The target was a bacterial Fido domain-containing protein, with this sequence: MRYLTLTEVLELYRCIIEQSGGAFGIPNLGTLESALAQPRMTFGGEELYPTIIEKASALGFTLIKNHPFLDGNKRIGHAAMEVFLVLNGFEISAPMEEQEKIILQVASSAIARDEFTEWLRCHIAPNSI

The starting binder was a 125-residue nanobody: QVQLVESGGGLVQAGGSLRLACIASGRTSRIQGMAWFRQAPGKEREFVAAIRKYKGETYYGESVKGRFTISRDNAKNTVYLQMNRLKPEDTAVYFCAASRLPTVISSLEKLYEFWGQGTQVTVSS

The site was largely helical, taking in the target's E8 to S20 and H78 to L87, with E91 on a strand and N127 in the C-terminal tail. The nanobody met it mainly through CDR3. Residues are numbered sequentially along each chain, not by an antibody scheme. All structures and binding effects came from computation rather than experiment.

## Variant 1: R100H and I105H

In CDR3, R100 lay against the target's N127, and I105 hydrogen-bonded to the target's Q19 through the backbone. With both changed to histidine, predicted binding fell below that of the starting design, the first running best. The variant could not be placed reliably, so its contacts offered no explanation.

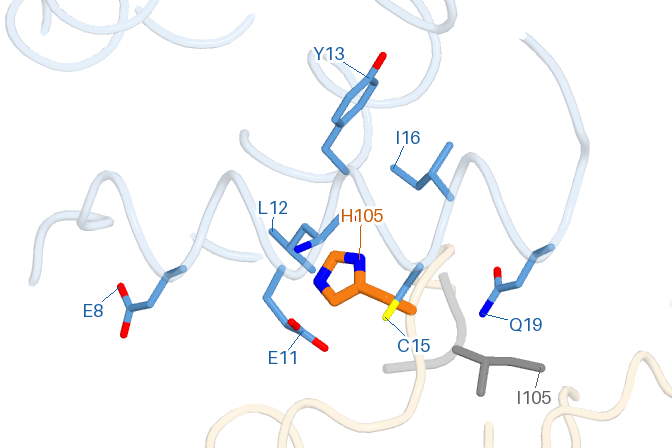
I105H overlaid on the earlier pose near L12, C15, I16 and Q19, with the old side chain gray, the new one orange and target residues blue. Dashes in these pictures mark polar contacts in a single prediction; the discussion ignores those that don't recur across predictions.

## Variant 2: I105T and S107Y

I105T altered the same Q19 neighbor, while S107Y replaced a serine that hydrogen-bonded to the target's E11. Modelled association was disfavored relative to the running best, and the pose was uncertain. Tyrosine may have been too large to reproduce serine's short-range bond.

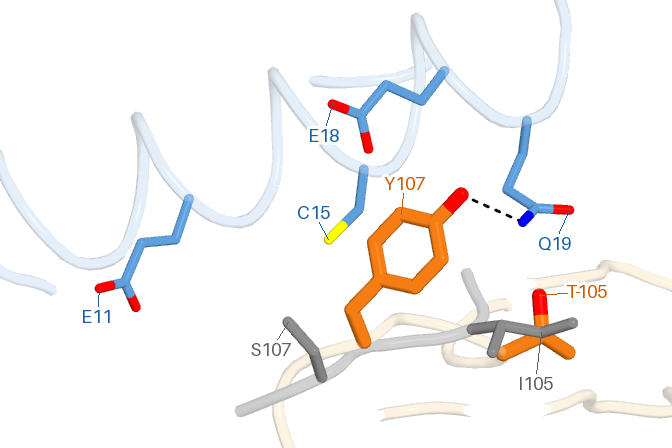
S107Y and I105T beside the target's E11, C15, E18 and Q19.

## Variant 3: S106K and S107T

The CDR3 residue S106 only grazed the target's L12, C15 and Q19, next to S107 and its bond to E11. Predicted affinity was compromised, with no dependable pose. Threonine kept a hydroxyl, but both mutations added bulk, possibly crowding the helix.

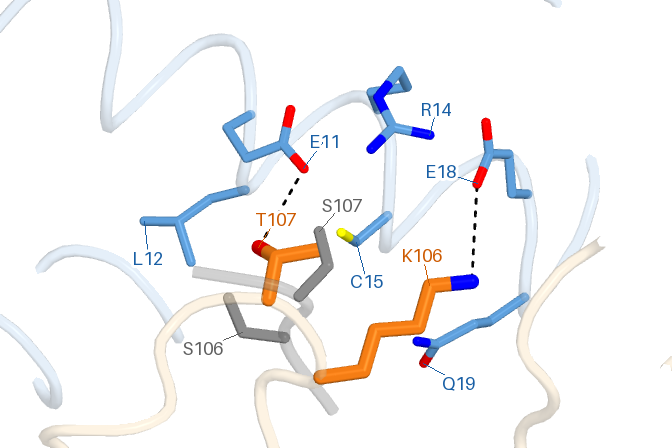
S107T and S106K near the target's E11, L12, C15 and Q19.

## Variant 4: L101A and V104K

In CDR3, L101 rested on the target's E82, V83 and V86, and V104 on its I16. Computed binding showed a loss relative to the running best. No trustworthy pose emerged, although trimming one hydrophobic side chain and charging another could each have weakened the packing.

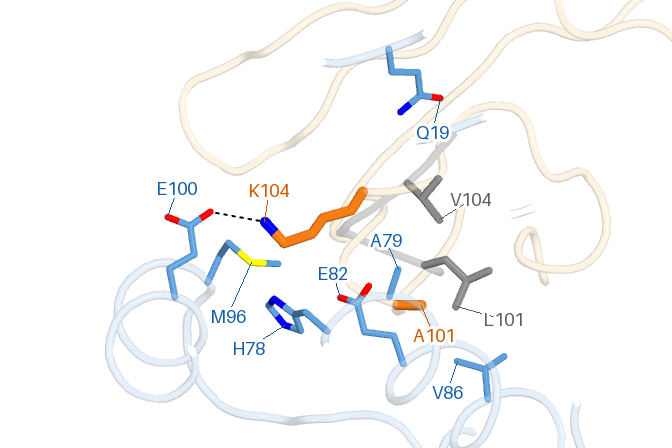
V104K and L101A with the target's Q19, A79, E82 and V86.

## Variant 5: R30Y and T103L

R30, in CDR1, formed a salt bridge with the target's E91. T103, in CDR3, nestled against the target's H78, E82 and M96, bonding to E82 through both backbone and side chain. Association was predicted to be less favorable, and the placement was unresolved. Losing either the charge or the hydroxyl could have been responsible.

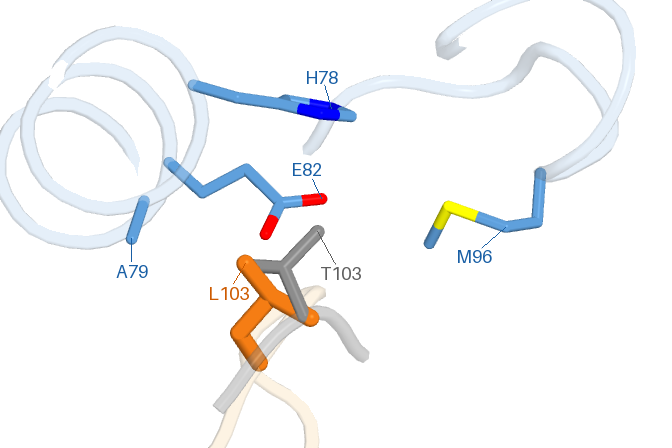
T103L superposed on the earlier pose, among the target's H78, A79, E82 and M96.

## Variant 6: R52K and I105V

R52, in CDR2, had no persistent target contact, whereas I105 had its backbone bond to Q19. Expected affinity was essentially unaltered, and neither mutation was kept. K52 also stayed clear, V105 retained the bond, and the binder's V104 gained contact with the target's L12. A backbone bond plausibly had no need of isoleucine's extra carbon.

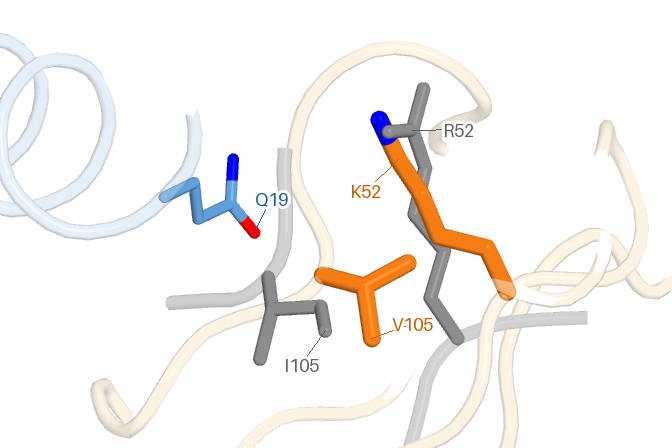
I105V and R52K, shown with the target's Q19.

## Variant 7: R30T and L111R

R30T removed the partner of the target's E91, and L111R replaced a CDR3 leucine lying on the target's V83 and L87. Predicted binding was weaker than for the running best, with no settled pose. Arginine seemed a poor match for that nonpolar patch, but its effect could not be separated from that of R30T.

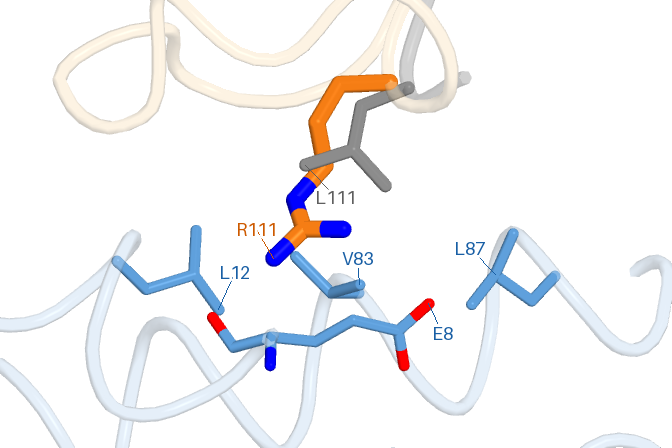
L111R laid onto the earlier pose near the target's E8, L12, V83 and L87.

## Variant 8: R27I and Y59F

R27, in CDR1, merely brushed the target's S128, and Y59, in CDR2, made no lasting contact. Modelled association was on par with the running best, which was retained. I27 had no regular partner, while F59 settled against the target's E18. These peripheral changes apparently mattered little on balance.

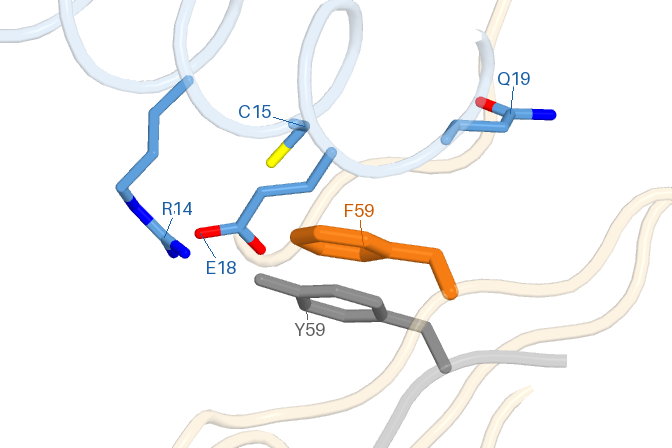
Y59F beside the target's R14, C15, E18 and Q19.

## Variant 9: R30Y and R100E

These mutations replaced the arginines facing the target's E91 and N127, respectively. Computed affinity was reduced, and the pose remained in doubt. Removing positive charge while adding a carboxylate probably suited this acidic surface poorly.

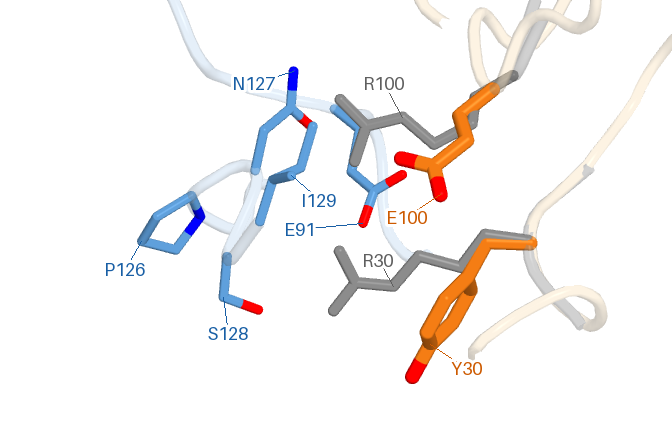
R30Y and R100E overlaid on the earlier pose near the target's E91, N127, S128 and I129.

## Variant 10: L101Y and P102A

L101 covered the target's E82, V83 and V86, and the adjacent P102 touched its E82 and M96. Predicted binding showed a large gain, making this variant the running best.

Y101 covered the same patch, while A102 kept the M96 contact and formed a backbone hydrogen bond to E82. The binder's R30 gained a bond to the target's N127, although K110 lost its salt bridge to the target's E8 and L111 left V83. Proline lacks the amide hydrogen that alanine can donate, an attractive explanation, though neither mutation was tested alone.

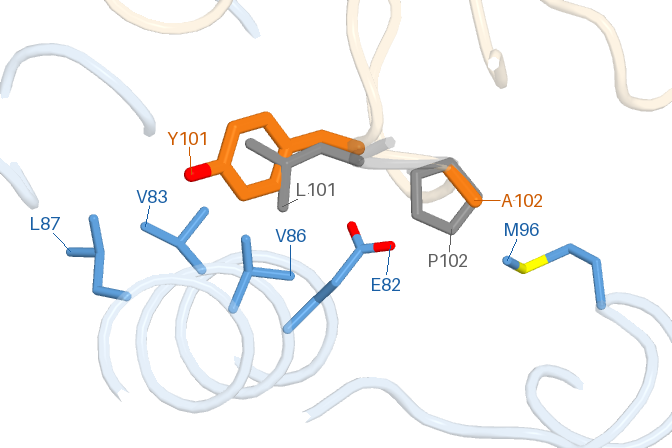
L101Y and P102A against the target's E82, V83, V86, L87 and M96.

## Variant 11: R100I and K110E

In the new running best, R100 hydrogen-bonded to the backbone and side chain of the target's N127, and K110, also in CDR3, paired with the target's E11. Association was predicted to be disfavored.

I100 leaned on the target's V86 instead, and E110 had no stable partner. The binder's Y59 gained a bond to the target's E18, while R30 lost its packing on N127. The new contacts evidently did not repay the lost polar ones.

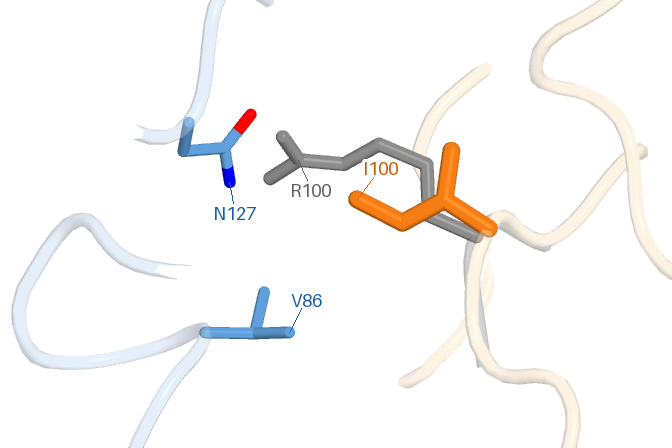
R100I with the target's V86 and N127.

## Variant 12: A102K and T103H

A102 and T103 both made backbone bonds to the target's E82. A102 also touched the target's M96, and T103 its H78, A79 and E82, with a side-chain bond to the last. Modelled affinity was severely compromised.

The pose shifted and both backbone bonds disappeared, although K102 still touched M96 and H103 still bonded to E82. Elsewhere the binder's R100 paired with the target's E91, but R30 let go of N127. The larger side chains probably displaced the loop from its close fit.

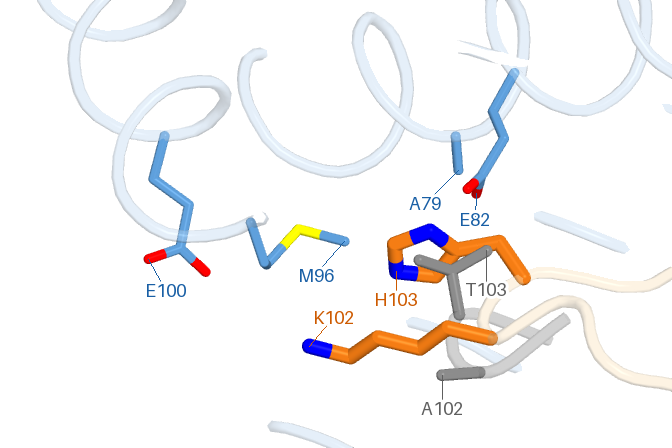
T103H and A102K near the target's A79, E82, M96 and E100, with the old binder laid onto the new pose.

## Variant 13: R100Y and Y101L

R100Y replaced the arginine bonded to the target's N127, and Y101L restored the original leucine over E82, V83 and V86. Computed binding fell far below the running best.

L101 kept that packing, but Y100 only skimmed E82, and the binder's R30 also lost its bond to N127. The contacts pointed toward release of the target's tail, though a cost from Y101L could not be excluded.

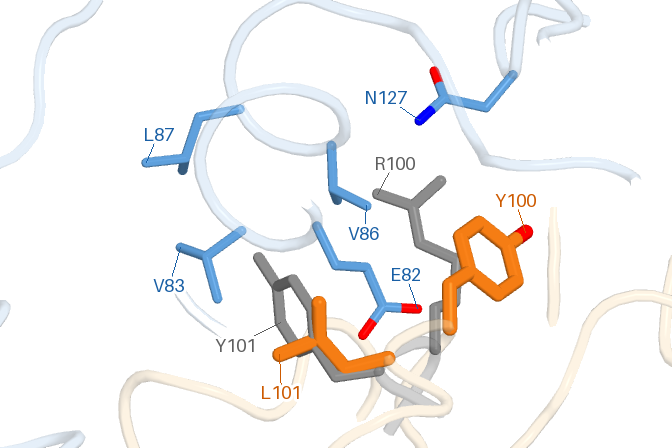
Y101L and R100Y with the target's E82, V83, V86 and N127.

## Variant 14: Y101V and I105V

Y101 lay on the target's E82, V83 and V86, while I105 both touched Q19 and bonded to it through the backbone. Predicted association was favored, and this variant became the running best.

Both valines preserved those contacts. The binder's R30 exchanged its earlier N127 contacts for bonds to the backbone of N127 and I129, Y59 reached the target's C15, and K110 lost its E11 salt bridge. Smaller side chains may have let the binder settle differently. I105V had made little difference alongside R52K, hinting at Y101V, but the background had since changed.

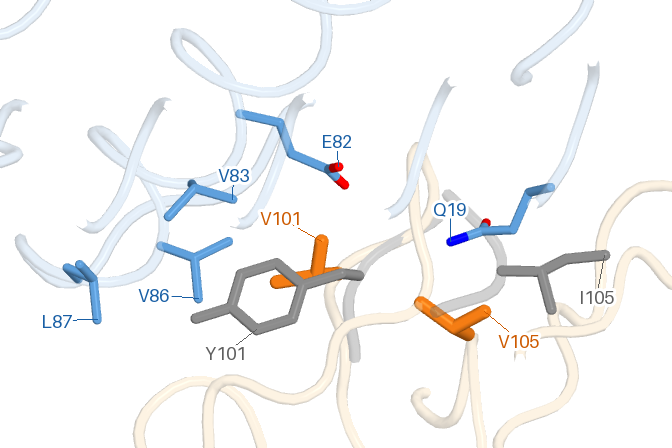
Y101V and I105V beside the target's Q19, E82, V83 and V86.

## Variant 15: V101R and A102K

V101 sat on the target's E82, V83 and V86, and A102 supplied a backbone bond to E82. Expected affinity was greatly reduced, so the running best stood.

R101 and K102 retained these contacts, leaving no clear local explanation. Farther away, the binder's R30 lost its bonds to the tail and Y54 left the target's E97, while V104 and L111 gained packing. Long charged side chains may have disturbed the overall fit despite the nearby glutamate.

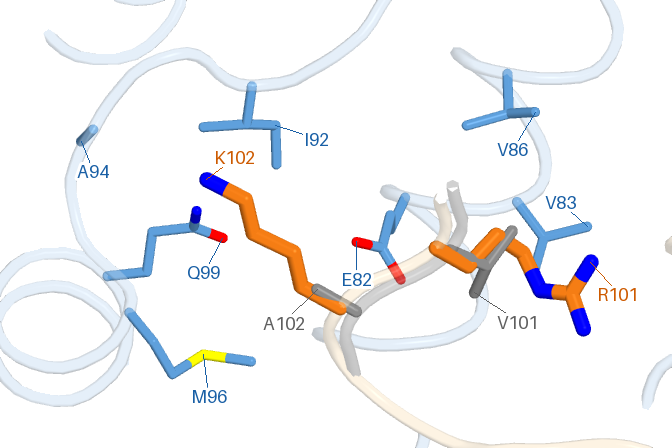
V101R and A102K near the target's E82, V83, V86 and M96.

## What the target favored

The overall best was variant 14, carrying L101V, P102A and I105V relative to the start. It had a confidently modelled interface and far better predicted binding. Its sequence was: QVQLVESGGGLVQAGGSLRLACIASGRTSRIQGMAWFRQAPGKEREFVAAIRKYKGETYYGESVKGRFTISRDNAKNTVYLQMNRLKPEDTAVYFCAASRVATVVSSLEKLYEFWGQGTQVTVSS

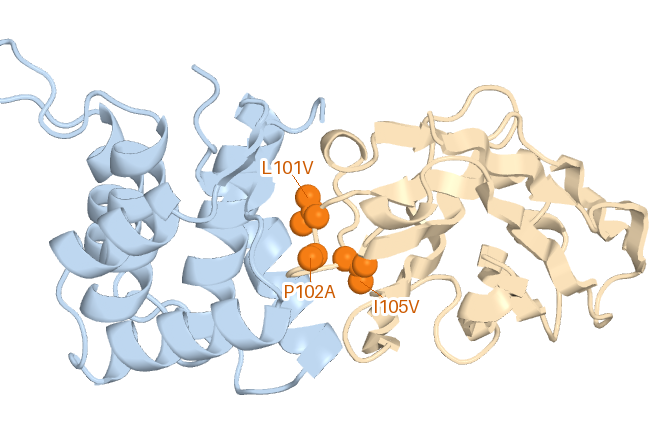
The final complex, with the target pale blue, the binder pale orange and side chains differing from the start as orange spheres.

The predictions favored a compact CDR3 against the target's E82, with alanine at binder position 102 offering a backbone bond and threonine at 103 bonding through both backbone and hydroxyl. They favored hydrophobic side chains at 101 over V83 and V86, at 104 against I16 and A79, and at 111 against V83. Valine sufficed at 105 beside Q19, and a small serine at 107 reached E11.

Around this center, they favored arginines at binder positions 30 and 100 to hold the target's tail and E91, and lysine at 110 near E8 and E11. The binder's Y54 added contact with the target's M96, E97 and E100, and Y59 and K65 with its E18.

The changes to avoid, always judged in pairs, were removing those arginines, enlarging positions 102, 103, 106 or 107, reversing the charge at 110, and placing charges at 101, 104 or 111. Although the site was acidic, the predictions favored positive charge at its edges and small or nonpolar side chains at its center.